The target is the flagellar motor protein MotB from Burkholderia, possibly a single domain of it: MMATIGRTIAASVPGAYVQVVGYTDNVPAGAISRGNNQALSEARAREVARIFAAAGVPMQNISATGQGDADPLADNGTAPGRSRNRRVEVTVSN

The starting binder is a 124-residue nanobody: QVKLEESGGGSVQTGGSLRLTCAASGRTSSIDPMGWFRQAPGKEREFVSGIDSSGDLIGYADSVKGRFTISRDNAKNTVDLQMNSLKPEDTAIYYCAAPGPRNRQMRRDRAEYWGQGTQVTVSS

The predicted pose of the binder on its target:
Amino acid sequence: MMATIGRTIAASVPGAYVQVVGYTDNVPAGAISRGNNQALSEARAREVARIFAAAGVPMQNISATGQGDADPLADNGTAPGRSRNRRVEVTVSN
Amino acid sequence: QVKLEESGGGSVQTGGSLRLTCAASGRTSSIDPMGWFRQAPGKEREFVSGIDSSGDLIGYADSVKGRFTISRDNAKNTVDLQMNSLKPEDTAIYYCAAPGPRNRQMRRDRAEYWGQGTQVTVSS
Repeated sequence: MMATIGRTIAASVPGAYVQVVGYTDNVPAGAISRGNNQALSEARAREVARIFAAAGVPMQNISATGQGDADPLADNGTAPGRSRNRRVEVTVSN
Repeated sequence: QVKLEESGGGSVQTGGSLRLTCAASGRTSSIDPMGWFRQAPGKEREFVSGIDSSGDLIGYADSVKGRFTISRDNAKNTVDLQMNSLKPEDTAIYYCAAPGPRNRQMRRDRAEYWGQGTQVTVSS
């Protein structure tokens, strides 16, 4: 799915700037720390950035950052809500 | 809070090689990606190459592809630019640069941290 999005950006919006922001739910990654959720969200964003670069988006036009468990979309108290919060948000501008 | 220092610049003849090193110090855990810009006389700074913290996301300007190789050593907080097959048009001040934490595109207008620059001169 992300590879197709990357190819579309590269082909249809040449010169586009792409911002990729990763998120987690509020469950600590590993035993204890919100710092682990920050690192996990960063890693999610970098993985999507790699897919976009491989699909033809110039590396210099991609920003990959993580926000940990910030800005939940849904209720972290439920499994479906947590699943929706574990996400990557992509913004394309030109 | 982040300091970038370049080394390795100098003068070489056409066809020569140089290796630039950028050393990062300070709050280096927030620096990702890192890379190089250059500014030739009378020109604007332009992107040369960038590399992310994993080493897997690498970019090059078209003018240097196949001649320049970027690499990163996270244990030393350094990024190297190996410049082979140098041409007079590669003459420039080379700057190490990194974006800020909120937007990490390697763009001239997004880079928040800049080194002082190191001169590379390529003679015919």

The site on MotB spans a helix carrying E42, R46 and R50, a short helical stretch from M59 to N61, and strands carrying Y17, V18, I62, S63 and T65. Numbering is sequential along each chain and follows no antibody scheme. In the binder's CDR3, R104 forms a salt bridge with target E42, Q105 lies against the strands, M106 pairs its backbone with that of target Q60, and R107 rests on target Y17. Binder P33 and L57 meet target M59, and framework residue F47 meets target Q60. Along the helix, binder D32 pairs with target R46 and binder D56 lies against target R50. All structures and binding changes here come from a computational model assessing predicted interfaces, and none is measured.

Round 1 introduces S54A/Q105F, and the modelled interface improves. In CDR3, F105 keeps the glutamine's packing against target Y17, N61, I62 and S63 and extends it to V18, while giving up hydrogen bonds to the target backbone. The backbone bond from binder M106 to target Q60 also goes. A54 in CDR2 only grazes target R46, so an aromatic ring covering the strands is the likelier source of the gain, though neither substitution is tested alone. The variant becomes the parent sequence, the best design so far and the base for further substitutions.

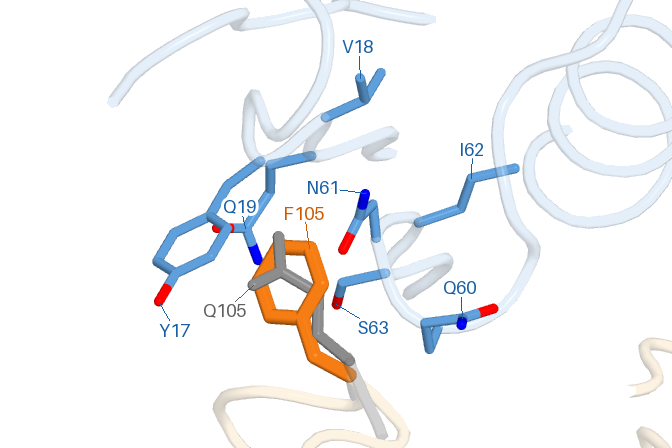
Q105F among target Y17, V18, N61, I62 and S63, with the old side chain gray, the new one orange and target residues blue. These views use one predicted model apiece and draw its polar contacts as dashes; a bond that most other predictions lack is treated as absent in the text.

Round 2 tests D32Y/D52N, and the modelled interaction gets weaker. In the parent sequence, D32 of CDR1 sits near the like charge of target E42; tyrosine removes that charge but finds no stable partner. Binder position 52 stays at the fringe of target R46 and M59. Elsewhere, binder L57 gains packing with target A53 and binder N103 bonds to target Q19, but packing is lost between binder P33 and target M59 and between binder R104 and target S63. Those losses may outweigh the gains, and the pair is dropped.

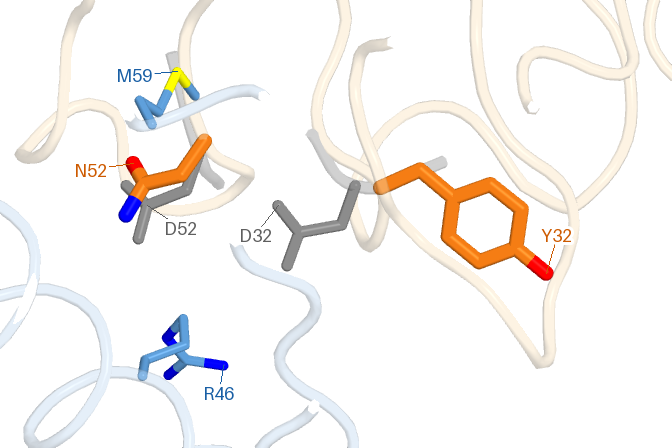
D52N and D32Y, shown with target R46 and M59.

In round 3, D52G/F105L is expected to reduce affinity. Leucine still reaches target N61, I62 and S63 but no longer covers Y17 and V18, which suggests that it is too small for this patch. Glycine gives up the faint contacts of binder D52, and binder R104 now lies near the like charge of target R46. Either substitution could contribute, and neither is kept.

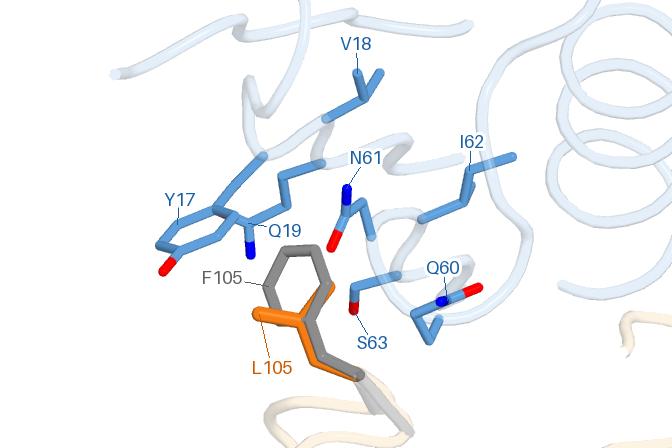
F105L beside target Y17, V18, N61, I62 and S63.

With G50Q/G59E in round 4, the modelled interface deteriorates sharply. Both CDR2 glycines lie at the edge of target M59 in the parent sequence, and the variant has no reliably predicted binding position. Added side chains may crowd this area or disturb a backbone shape that depends on glycine. The parent sequence stands.

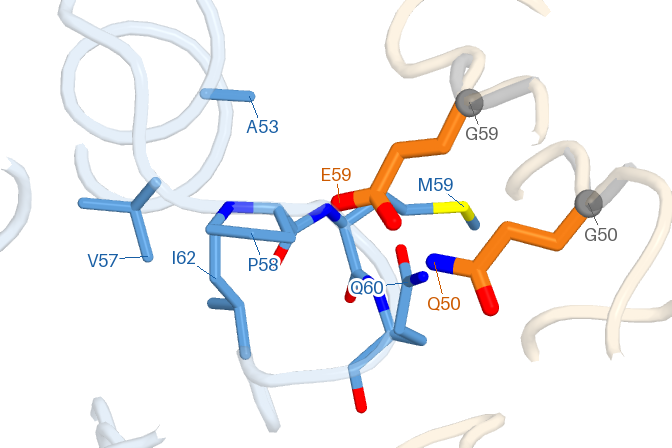
G59E and G50Q overlaid on the parent pose, with target A53, M59, Q60 and I62.

Round 5 makes P33N/S53R, and the modelled interaction is essentially unchanged. Asparagine lies against target M59 as proline did, so that contact does not appear to need the ring. R53 finds no lasting partner where serine brushed target R46. Binder M106 gains packing with target M59 and regains its backbone bond to target Q60, without a net benefit. The pair is not carried forward from this round.

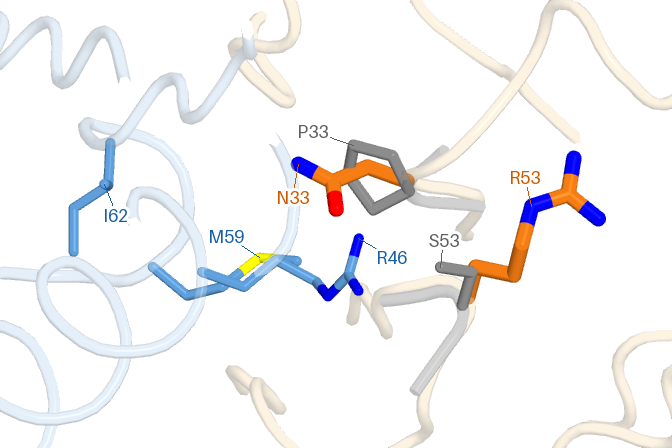
P33N and S53R, shown with target R46, M59 and I62.

Round 6 brings D52N/N103Q, and the modelled interaction gets stronger. Direct contacts explain little: N52 remains marginal to target R46 and M59, and Q103 in CDR3 skims target Q19 as well as S63. Binder M106 gains the same contacts with target M59 and Q60 as in round 5, where they brought no overall improvement. D52N also appeared in the weaker variant of round 2, so the accompanying substitution seems to matter. Both substitutions enter the parent sequence.

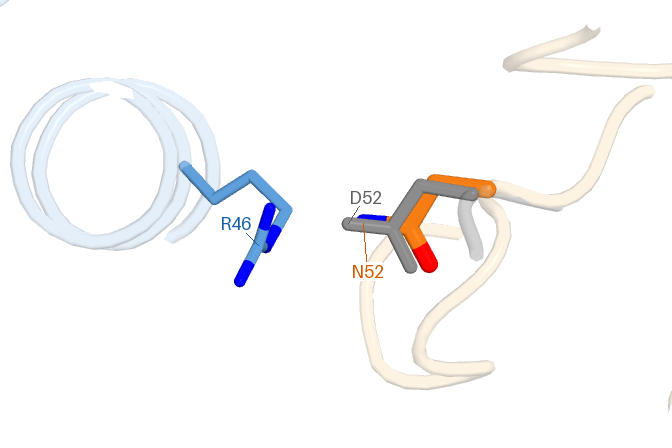
D52N next to target R46.

In round 7, R102S/E112D is expected to reduce affinity greatly. Binder R102 has only glancing contact with target Q19 and T65, and binder E112 has no consistent target contact, yet the variant cannot be placed on MotB with confidence. The contacts do not account for this; a role in shaping CDR3 is one possibility. The variant is discarded.

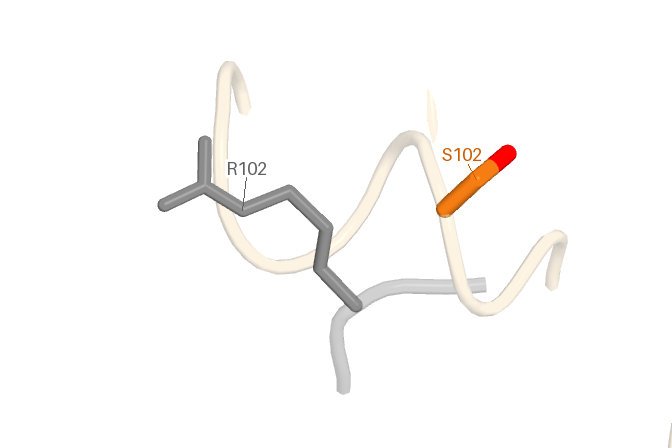
R102S overlaid on the parent pose, with no target residue near enough to draw.

Round 8 combines G50E/L57F/F105M/R107H, and the modelled interaction becomes far weaker. In the parent sequence, L57 rests on target M59, F105 covers the strand patch, and R107 hydrogen-bonds to target Y17 and N61. Methionine lacks the flat ring of phenylalanine, and histidine lacks the reach of arginine. With no dependable pose and several parts of the interface altered together, the loss cannot be assigned to one substitution. None is retained.

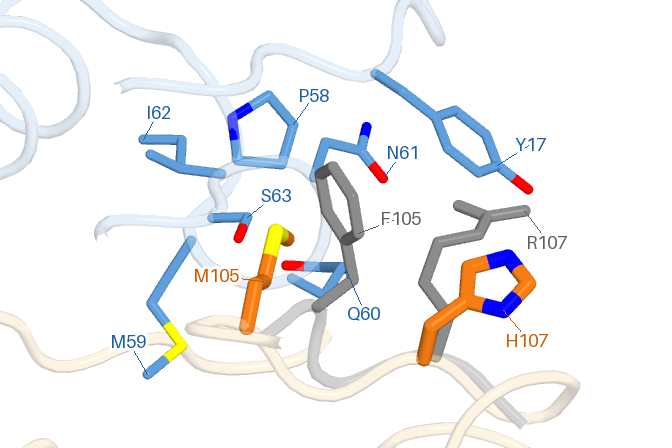
F105M and R107H overlaid on the parent pose, with target Y17, Q60, N61, I62 and S63.

Round 9 applies D32Y/P33N/S53R/A111I, which is expected to enhance affinity. Y32 lightly touches target E42 where aspartate brushed target R46, N33 preserves the packing against target M59, and R53 and I111 have no steady partners. The clearest changes are nearby in CDR2: A54 settles against target R46, and D56 forms salt bridges with target R46 and R50. The benefit may therefore be indirect, with the loop presenting its acidic side chain better to the basic helix. D32Y, P33N and S53R appeared earlier in variants that brought no gain, but the background differs, so A111I cannot be credited alone. This variant is the new parent sequence.

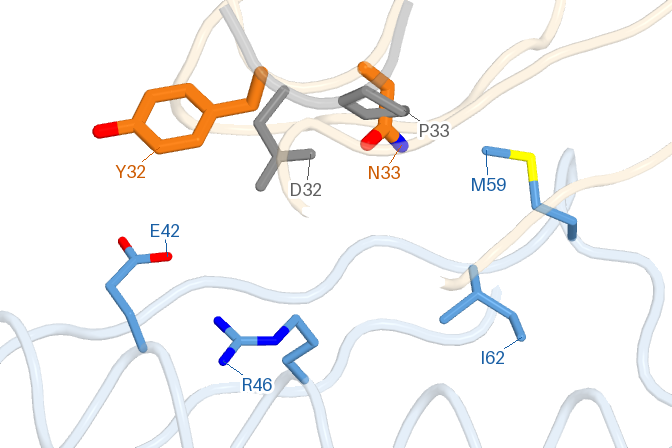
P33N and D32Y, shown with target E42, R46, M59 and I62.

Under Y32F/I51Q/G59L/P101T in round 10, the modelled interface deteriorates severely. The replaced residues are all peripheral: Y32 to target E42, I51 and G59 to target M59, and P101 to target T65. The variant's placement is uncertain, and such light contacts do not explain the size of the loss. Isoleucine, glycine and proline may instead support the shape of the binding loops. The parent sequence is unchanged.

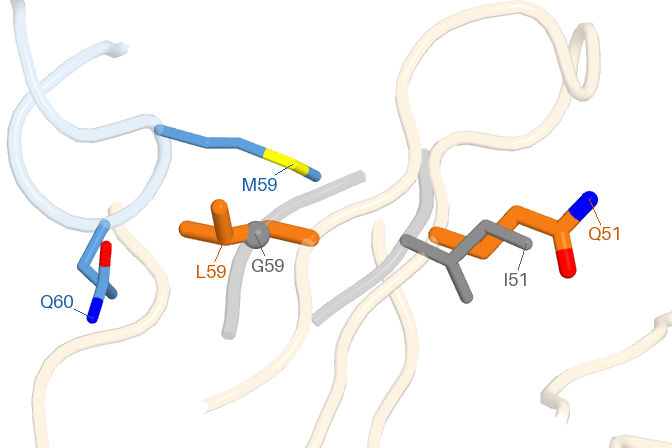
G59L and I51Q, shown with target M59 and Q60.

Round 11 tries G50F/R104T, and the modelled interaction gets much weaker. Threonine keeps hydrogen bonds to the target strand at S63 and A64 but loses the salt bridge to E42 and the packing along S63 and T65. F50 does lie against target M59, while binder M106 loses that contact and binder A54 and D56 lose packing with the helix. Removing the long cationic side chain is a plausible cause, as is displacement by the new ring. Both are set aside.

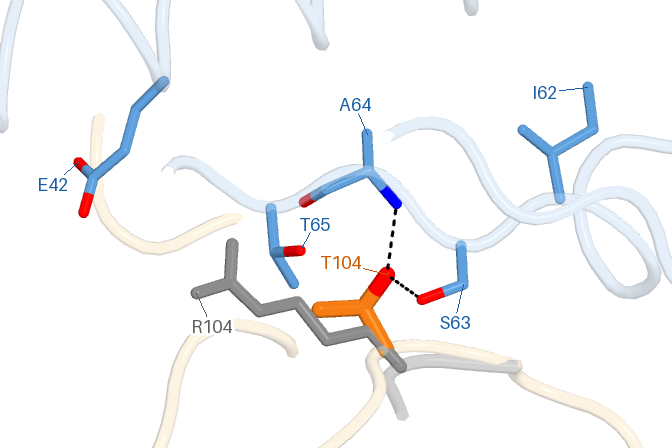
R104T beside target E42, S63, A64 and T65.

For I51F/R104Q in round 12, a large drop in affinity is expected. Glutamine retains some of arginine's length and can hydrogen-bond, but it has no charge to pair with target E42. F51 adds bulk at a binder position that only skirts target M59. No trustworthy pose emerges to separate these effects, and the parent sequence stays.

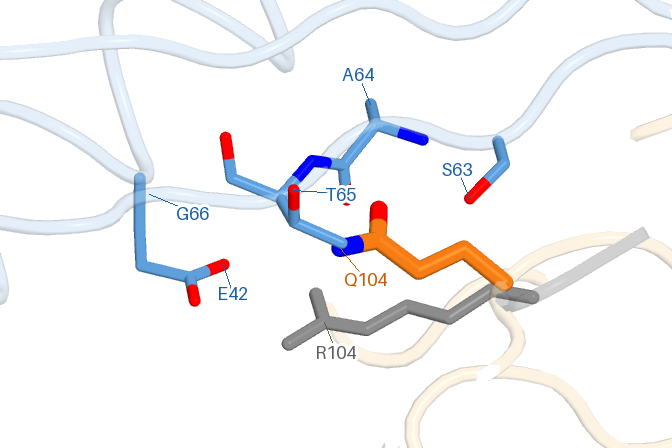
R104Q overlaid on the parent pose, with target E42, S63, A64 and T65.

Round 13 restores starting residues through Y32D/N52D/A54S/Q103N, and the modelled interface deteriorates. D32 regains a salt bridge with target R46 but also sits near the negative charge of target E42. Binder D56 loses its own bridge to R46, and S54 only brushes the arginine that alanine packed against. N103 gains a hydrogen bond to target Q19, while binder R107 loses one to the backbone of target G15. Engaging R46 from CDR2 seems preferable to doing so from beside E42. The reversions are not adopted.

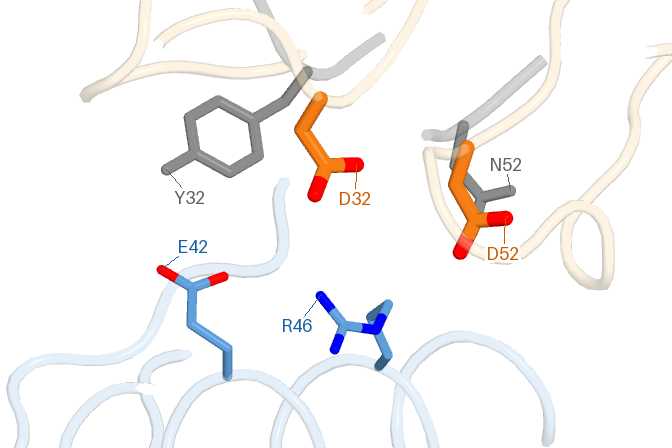
Y32D and N52D, shown with target E42 and R46.

Round 14 installs N33D/A54Q/D56N/I58L, and the modelled interaction weakens greatly. D56N removes the charge that pairs with target R46 and R50, A54Q enlarges a residue already against R46, and N33D places a charge by the nonpolar target M59. Binder I58 has only slight contact with that methionine. These are possible costs inferred from the parent sequence, since the variant cannot be positioned reliably. It is not kept.

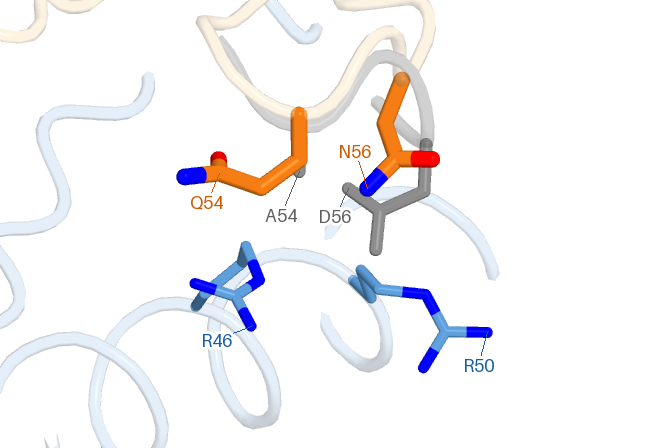
D56N and A54Q overlaid on the parent pose, with target R46 and R50.

In round 15, G50L/I51S/D56T/L57N is expected to reduce affinity steeply. The acid facing target R46 and R50 is again removed. Around target M59, binder I51 and L57 turn polar and binder G50 acquires a bulky side chain. The prediction settles on no convincing arrangement, so lost charge pairing and disturbed packing both remain candidates. The parent sequence carries on.

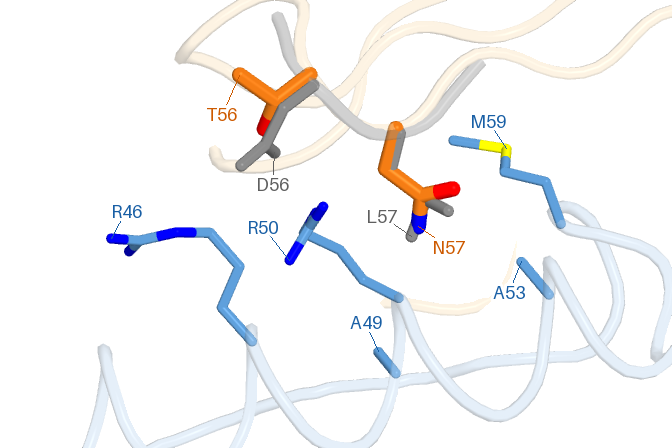
L57N and D56T overlaid on the parent pose, with target R46, R50, A53 and M59.

Round 16 pairs D56P/R104K, and the modelled interface deteriorates markedly. Lysine keeps a positive charge for target E42 but lacks arginine's broad, planar hydrogen-bonding group. Proline removes the partner of target R46 and R50 and constrains the CDR2 backbone. The binding position is unresolved, and whether lysine alone would be tolerated remains open. Neither substitution is taken up.

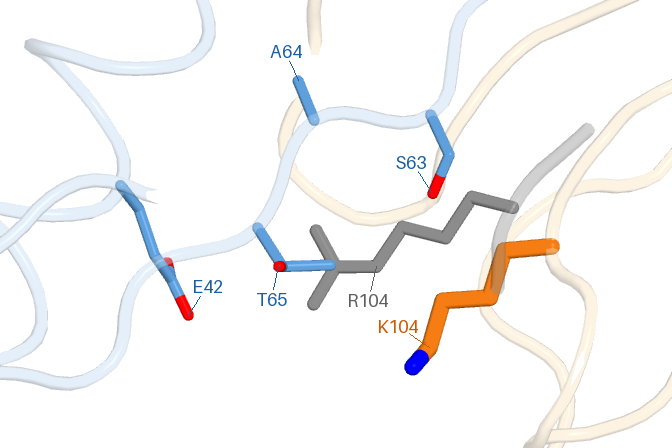
R104K, shown with target E42, S63, A64 and T65.

With I51A/R102I in round 17, the modelled interaction gets far weaker. Binder I51 is marginal to target M59, and binder R102 only skims target Q19, S63, T65 and Q67. As in the other variants altering either position, no secure pose is found, which hints at structural roles that the contacts do not reveal. The variant is dropped.

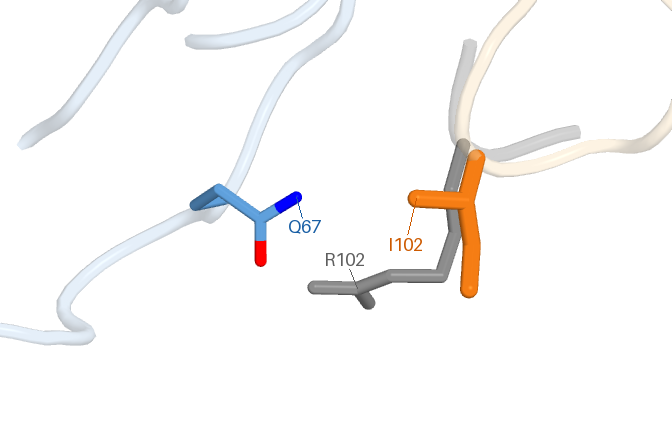
R102I overlaid on the parent pose, with target Q67.

The best design is the parent sequence from round 9, which carries D32Y/P33N/D52N/S53R/S54A/N103Q/Q105F/A111I. Its interface is confidently predicted, and its modelled interaction is far stronger than that of the starting nanobody.

Its sequence is: QVKLEESGGGSVQTGGSLRLTCAASGRTSSIYNMGWFRQAPGKEREFVSGINRAGDLIGYADSVKGRFTISRDNAKNTVDLQMNSLKPEDTAIYYCAAPGPRQRFMRRDRIEYWGQGTQVTVSS

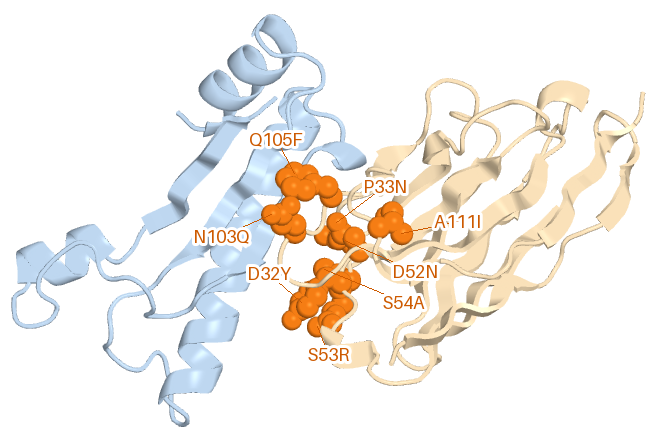
The whole final complex, with the target pale blue, the binder pale orange and side chains that differ from the start as orange spheres.

Against this face of MotB, the predictions favor a binder that covers the strands and matches the charges of the helix. In CDR3, that means an aromatic ring at 105 spanning target Y17 to Q19 and N61 to S63, and an arginine at 104 that pairs with target E42 while lying along S63 and T65. Binder M106 adds packing and a backbone bond at target Q60, and binder R107, D109 and R110 gather around target Y17. In CDR2, the favored residues are an aspartate at 56 for target R46 and R50, a small alanine at 54 against R46, and a nonpolar leucine at 57. That leucine joins binder N33 and M106 around target M59, while binder F47 meets target Q60.

The predictions disfavor removing the charge at binder 56 or 104, replacing the ring at 105 with an aliphatic chain, adding side chains at binder G50 or G59, and replacing binder I51 or R102 despite their sparse contacts. More tentatively, they favor a neutral residue at binder 32, near target E42. Each of these preferences is inferred from substitutions made in combination.